The target is a bacterial DarT domain-containing protein.

Target sequence: MKSIISKYKTLEGVWHFTDHANLESIKQHGLLALSELEKRGITIPAPGGNEWSHDADKMKKLDKYVHLAFVDEHPMAYRAREDGRIKNLIWLKIDASVILGGDVYFCADVANKSGVSVLTAEQAKDHIDFEVLFTYMDWRDPAIQNRRQSAKKAQILVPKMIPIDKILMVKNG

Starting minibinder sequence: SVRAYLEGLSSDELAELARRLQRRLNRRARSMSREEYRRGDTRLDAALDEIEENPGGPPSPSVLSALEAGLEQ

Modelled complex:
Amino acid sequence: MKSIISKYKTLEGVWHFTDHANLESIKQHGLLALSELEKRGITIPAPGGNEWSHDADKMKKLDKYVHLAFVDEHPMAYRAREDGRIKNLIWLKIDASVILGGDVYFCADVANKSGVSVLTAEQAKDHIDFEVLFTYMDWRDPAIQNRRQSAKKAQILVPKMIPIDKILMVKNG
Amino acid sequence: SVRAYLEGLSSDELAELARRLQRRLNRRARSMSREEYRRGDTRLDAALDEIEENPGGPPSPSVLSALEAGLEQ
């Protein structure tokens, strides 16, 4: 992944969506995976803010990871807002260096979706379309439209937590 | 109402409508801003994924909102 960060200058950060109500807990404890919240006995104000993953993540043992996206645009964020699971959606921009951790994994689609494989960093280089996400491409070209629709769904799985000092900004959704 | 019409459709009919609206959005991409296109694409993609995940169930608020917005364009 270091070569990917070096190649794509627009890959400055990676993204997490949540409810604004959770921000105080995140400032106090960092951005914790679901299993870490449970292990520490921490109740967050808007538990639907970890919407990426609850039931299906537990079934696939993905609840030990913080789930991130490469861009601040994701179908799951739209669904979470429109279904009322997130009242005030925000995006956290996270230092891209977090993807360099040894136990960081990736998915080319939503991780808890049936048939989606968990990828190592080396496998992710061949399965995630970083070029369509992080370089100029004609978004009116049908081939580019199709590539980007798939690529933006990719996820990053960071074990346990993201520390507060890696959270660079908060963006309203 | 548009919502009443959508609530009367089967899951197969909802999925076909979502696919039709996606094709229309893609054809109209040249006449809209990038952000307008991406917003429409994201909500139709989300709707189709959800319809396919939950065949036979009633459409959720996110599905109804996405299809309603797509029909208005």

All structures and binding outcomes described here are computational predictions, not measurements.

## Step 1: Arg38Met and Asp45Asn

The starting design is the first baseline, and Arg38Met and Asp45Asn both alter its helix 3. Arg38 lies against target Glu73 and Arg148, while Asp45 touches target Gln149 and forms a salt bridge with Lys153.

Predicted binding is reduced, so neither mutation is kept. Met38 contacts target Trp139 and Arg148, and Asn45 hydrogen-bonds to Gln149, which binder Asp41 ceases to do. Losing the salt bridge may outweigh the relief of repulsion between the arginines.

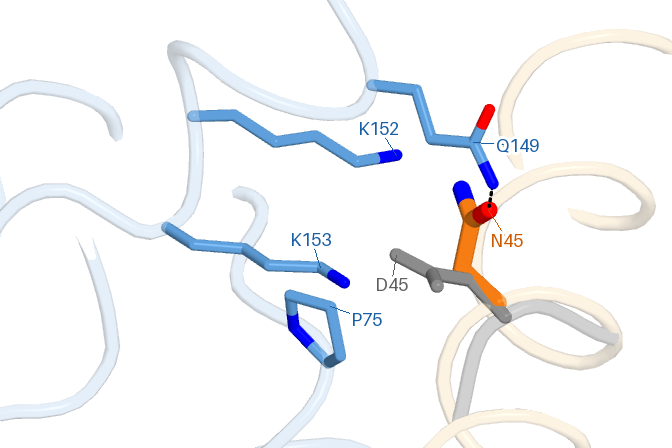
Asp45Asn beside target Pro75, Gln149, Lys152 and Lys153, with the old side chain gray, the new one orange and target residues blue. Here and below, any dashes link polar atoms that lie close in one sampled model; a bond that most other predictions lack is treated as absent in the text.

## Step 2: Arg38Asn

Arg38Asn alone replaces the binder arginine that touches target Glu73 and sits close to the similarly charged Arg148.

Predicted affinity rises, and this design becomes the baseline. Asn38 still touches Glu73 and now hydrogen-bonds to Arg148. The neutral amide probably helps by turning a repulsion into a favorable polar contact.

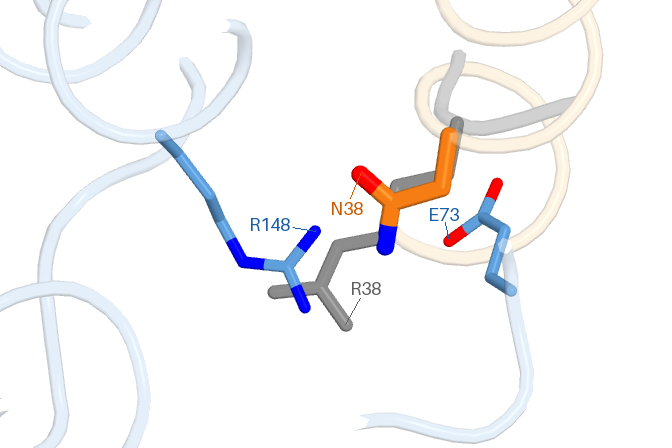
Arg38Asn with target Glu73 and Arg148.

## Step 3: Tyr37Met

Tyr37Met removes an aromatic ring in helix 3 that rests against target Trp139 and Gln145.

The modelled interface deteriorates sharply, and Tyr37 stays. Methionine reaches the same partners, but binder Gln22 and Asn26 lose their respective contacts with target Gln149 and Gln145. A broad, rigid ring may brace this region better than a flexible chain.

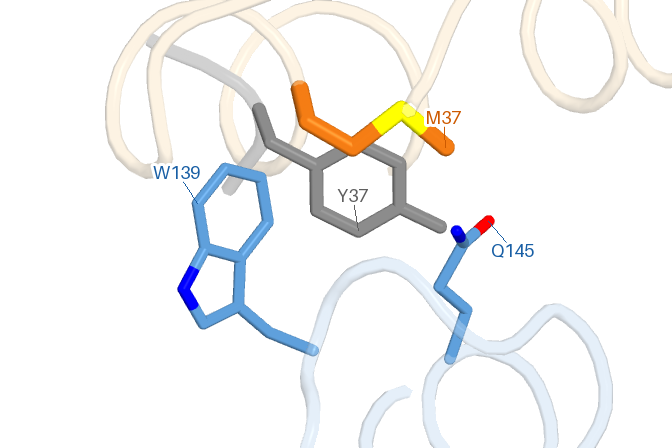
Tyr37Met with target Trp139 and Gln145.

## Step 4: Asn38Leu and Asp45Met

Asn38Leu and Asp45Met make two polar positions hydrophobic. In the baseline, Asn38 hydrogen-bonds to target Arg148, and Asp45 pairs with target Lys153.

The variant ranks far worse and is discarded. Leu38 only grazes the target, while Met45 lies along target Pro75, Gln149, Lys152 and Lys153. Nonpolar contact seems a poor substitute for the lost hydrogen bond and salt bridge.

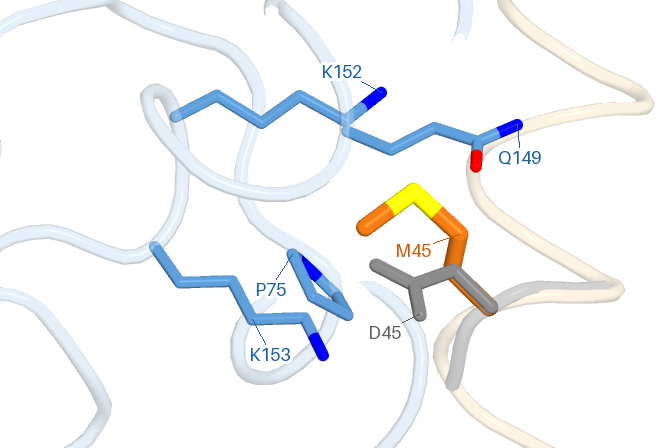
Asp45Met with target Pro75, Gln149, Lys152 and Lys153.

## Step 5: Arg30Pro and Asp49Glu

Arg30Pro changes a loop residue that leans on target Arg140. Asp49Glu lengthens a helix 3 acid that bridges target Lys113 and Lys153.

Predicted affinity falls steeply, so the baseline stands. Pro30 hardly reaches Arg140, and Glu49 retains only the Lys153 bridge while approaching the negative charge of target Asp109. Either change could be responsible.

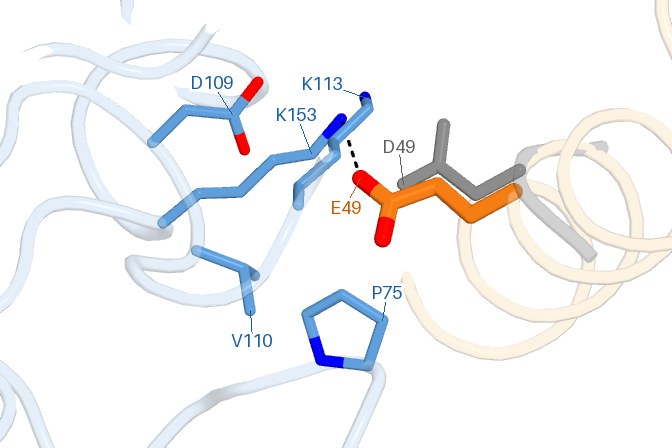
Asp49Glu with target Asp109, Lys113 and Lys153.

## Step 6: Arg30Pro

Arg30Pro now appears alone, again replacing the binder arginine next to target Arg140.

Predicted binding is greatly reduced, and the mutation is dropped. Pro30 does contact Arg140 here, so the local contacts explain little. Proline restricts the backbone and may distort the loop between helices 2 and 3.

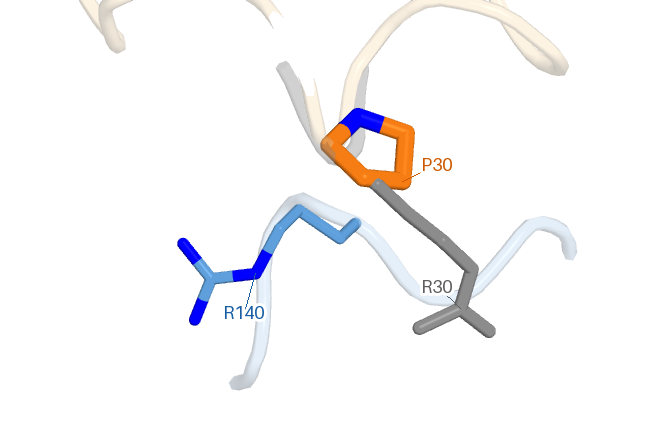
Arg30Pro with target Arg140.

## Step 7: Arg30Lys and Arg43His

Arg30Lys conserves the positive charge beside target Arg140, while Arg43His changes a helix 3 residue resting on target Tyr78.

This pair ranks much worse and is not retained. His43 still meets Tyr78, but Lys30 scarcely touches Arg140, and binder Ala29 no longer packs against it. A loosened loop is a plausible cause, although a cost from histidine cannot be excluded.

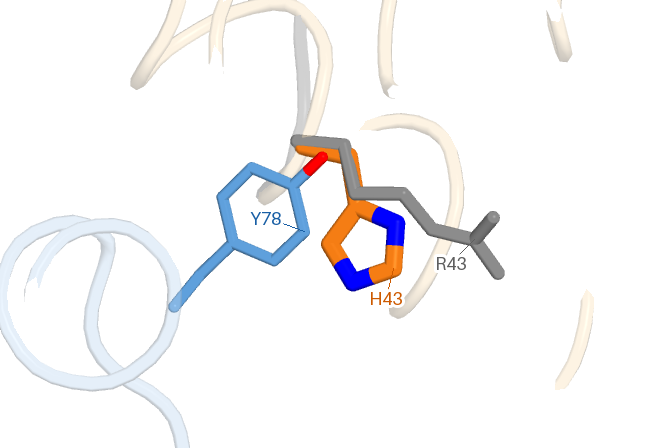
Arg43His with target Tyr78.

## Step 8: Asn38Tyr and Ala66Leu

Asn38Tyr enlarges the binder residue contacting target Glu73 and Arg148. Ala66Leu enlarges a helix 4 residue that touches target Tyr78 and makes a backbone hydrogen bond with it.

The modelled interface deteriorates, leaving the baseline in place. Tyr38 lies against target Trp139 and Arg148 without asparagine's hydrogen bond, and Leu66 contacts target Glu82 instead of Tyr78. Binder Ser62 also loses Tyr78, suggesting that added bulk unseats helix 4.

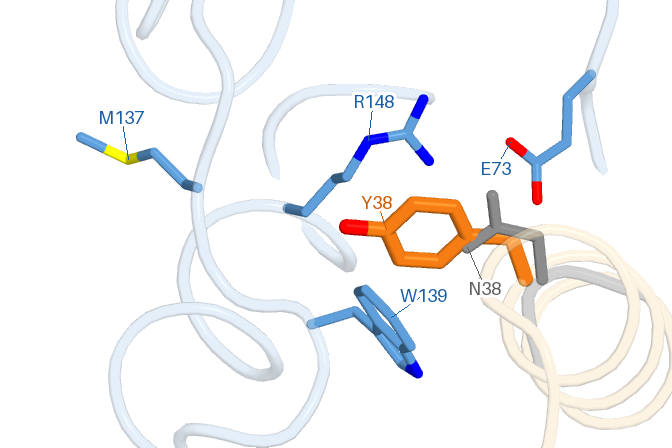
Asn38Tyr with target Glu73, Met137, Trp139 and Arg148.

## Step 9: Thr42Asn

Thr42Asn alters a helix 3 residue that hydrogen-bonds to target Glu73 and Lys152 and nestles against His74 and Pro75.

The design ranks far worse, so Thr42 remains. The binder cannot be placed reliably, which leaves no new contacts to interpret. Threonine's short, branched shape and hydroxyl may fit this site in a way an amide cannot.

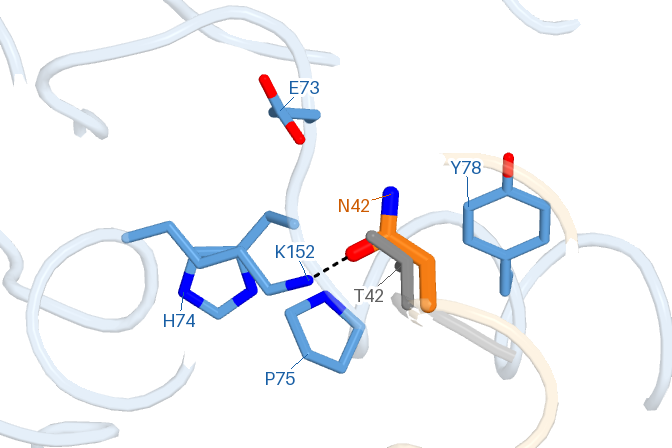
Thr42Asn with target Glu73, His74, Pro75 and Lys152.

## Step 10: Asp45Ala and Ala66Gly

Asp45Ala trims away the acid paired with target Lys153, and Ala66Gly removes the methyl group beside target Tyr78.

Predicted affinity drops markedly, and both mutations are set aside. Ala45 touches target Gln149 but cannot form a salt bridge, while Gly66 keeps only the backbone hydrogen bond to Tyr78. Lost charge pairing, lost packing and glycine's weak helix preference could all contribute.

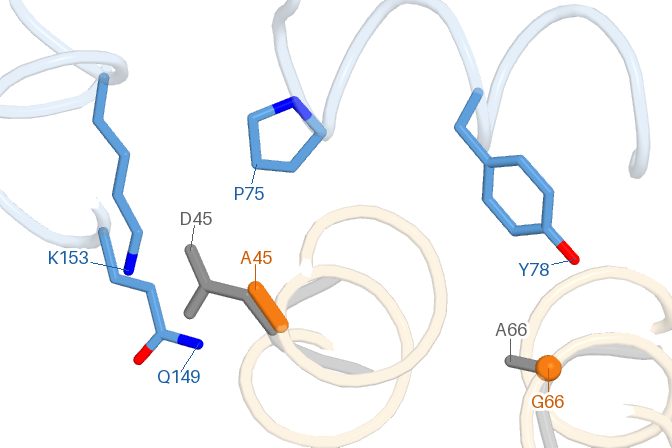
Asp45Ala and Ala66Gly with target Pro75, Tyr78, Gln149 and Lys153.

## Step 11: Arg34Glu and Glu50Ser

Arg34Glu reverses the charge of a helix 3 residue lying on target Trp139. Further along that helix, Glu50Ser removes an acid that pairs with target Arg79 but also sits near Asp83.

Predicted binding is greatly improved, and both mutations join Asn38 in the baseline. Glu34 keeps the Trp139 contact, Ser50 makes little contact with Arg79, and binder Pro61 now meets Asp83.

Both mutations may relieve repulsion. Arg34 approaches target Arg148 in many of the rejected variants, and Ser50 no longer presents a negative charge to Asp83. Their separate contributions are unknown.

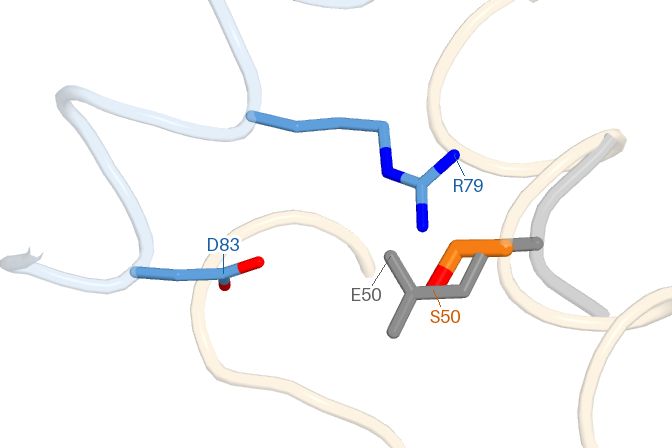
Glu50Ser with target Arg79 and Asp83.

## Step 12: Asn38Leu

Asn38Leu is made alone in the new baseline, where Asn38 only brushes target Glu73, Arg148 and Lys152.

The modelled interface deteriorates badly, and asparagine is retained. Leu38 also makes little contact, but elsewhere the hydrogen bond from binder Gln22 to target Gln149 disappears, as does some packing by binder Ala29 and Asp41. Direct contacts do not explain the loss, though these charged surroundings may favor a polar residue.

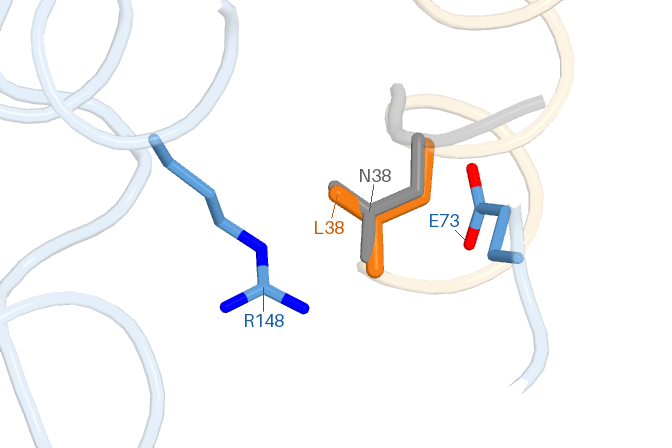
Asn38Leu with target Glu73 and Arg148.

## Step 13: Thr42Asp

Thr42Asp puts a negative charge where the binder's threonine hydrogen-bonds to target Glu73 and Lys152.

A large fall in predicted affinity leaves the baseline as it is. Asp42 gains a salt bridge with Lys152 but sits against the acidic Glu73. Between opposite charges, a neutral hydroxyl that can both donate and accept hydrogen bonds is probably the better match.

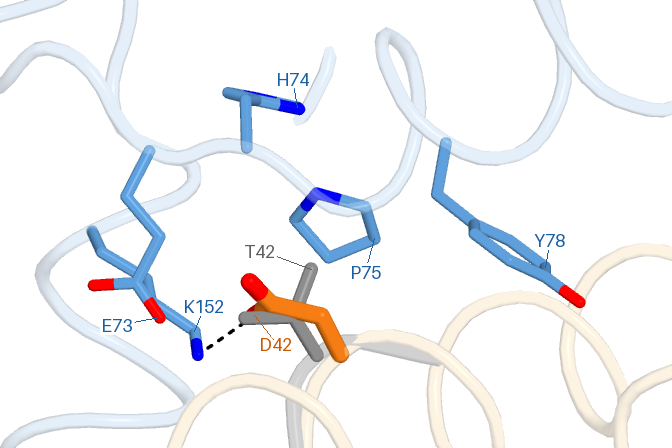
Thr42Asp with target Glu73, His74, Pro75 and Lys152.

## Step 14: Arg43Ala

Arg43Ala cuts the long binder side chain lying on target Tyr78 back to a methyl group.

Predicted binding is essentially unchanged, and the baseline keeps Arg43. Alanine still touches Tyr78, which suggests that arginine's length and charge add little here.

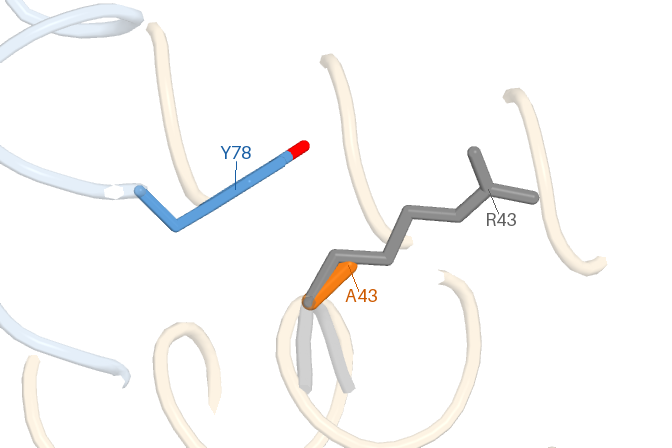
Arg43Ala with target Tyr78.

## Step 15: Ala29Glu and Ala46Tyr

Ala29Glu and Ala46Tyr enlarge two small binder residues. Ala29, in helix 2, touches target Trp139 and Arg140, while Ala46, in helix 3, touches target Pro75 and Arg79.

The variant ranks far below the baseline and is discarded. No dependable bound arrangement emerges, so contacts offer no explanation. One or both sites may lack room for a larger side chain.

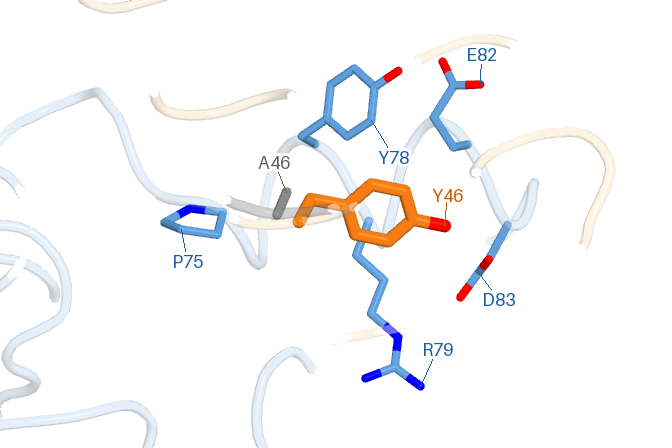
Ala46Tyr with target Pro75, Tyr78 and Arg79.

## Step 16: Ser62His and Ser65Phe

Ser62His and Ser65Phe introduce rings into helix 4. Ser62 hydrogen-bonds to target Asp83 and touches Tyr78, Arg79 and Glu82, while Ser65 hydrogen-bonds to target Glu82.

Predicted binding is strongly reduced, and both serines stay. His62 preserves the Asp83 bonding, but Phe65 exchanges its hydrogen bond for packing against Tyr78 and Glu82. Binder Ala66 loses its hold on Tyr78, so the rings may crowd the helix away.

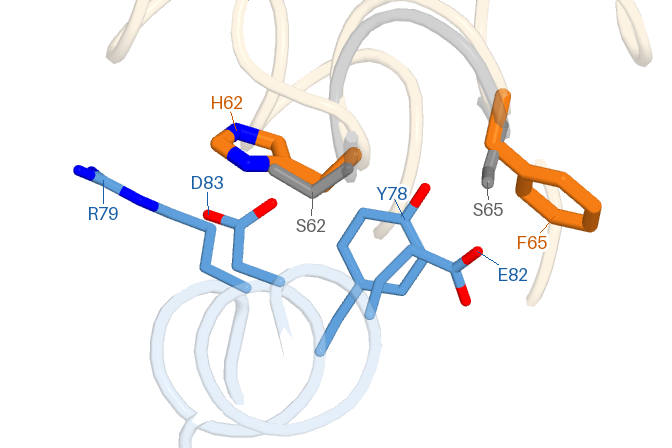
Ser62His and Ser65Phe with target Tyr78, Arg79, Glu82 and Asp83.

## What the predictions favor

The best design is that of step 11, carrying Arg34Glu, Arg38Asn and Glu50Ser. It ranks far better than the start, and its interface is predicted with confidence.

Final sequence: SVRAYLEGLSSDELAELARRLQRRLNRRARSMSEEEYNRGDTRLDAALDSIEENPGGPPSPSVLSALEAGLEQ

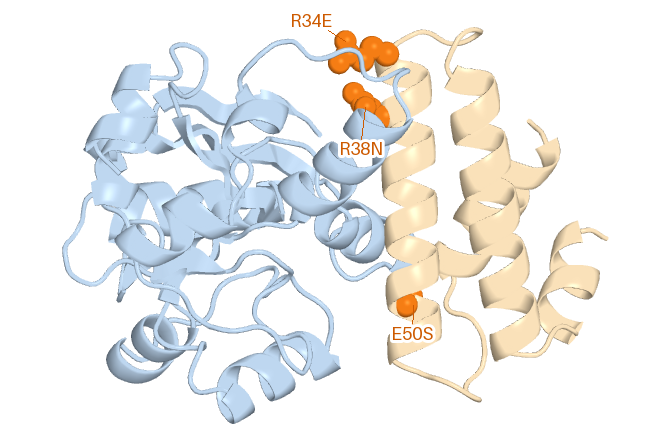
The final complex, with the target pale blue, the binder pale orange and the side chains that differ from the start as orange spheres.

The predictions favor an acidic face on helix 3 matched to the target's basic residues. Binder Asp41 pairs with target Lys152, Asp45 with Lys153, Asp49 with Lys113 and Lys153, and Glu53 with Arg79. Placement appears to matter, since designs with an acid at binder position 42, or a longer one at 49, bring it near a target acid and fare poorly. Threonine is preferred at 42, a small neutral amide at 38, and glutamate at 34 in combination with serine at 50. Position 43 tolerates alanine.

At one end of the interface, the models favor an aromatic binder Tyr37 against target Trp139 and Gln145, with binder Arg30 retained in the loop. At the other, they favor small residues in helix 4, where Ser62, Ser65 and Ala66 meet target Asp83, Glu82 and Tyr78.

The predictions argue against proline at binder position 30, hydrophobic residues at 38 and positive charge near target Arg148. They also disfavor removing the acid at binder position 45 or adding bulk at 29, 46, 62, 65 and 66, although that evidence comes only from paired mutations.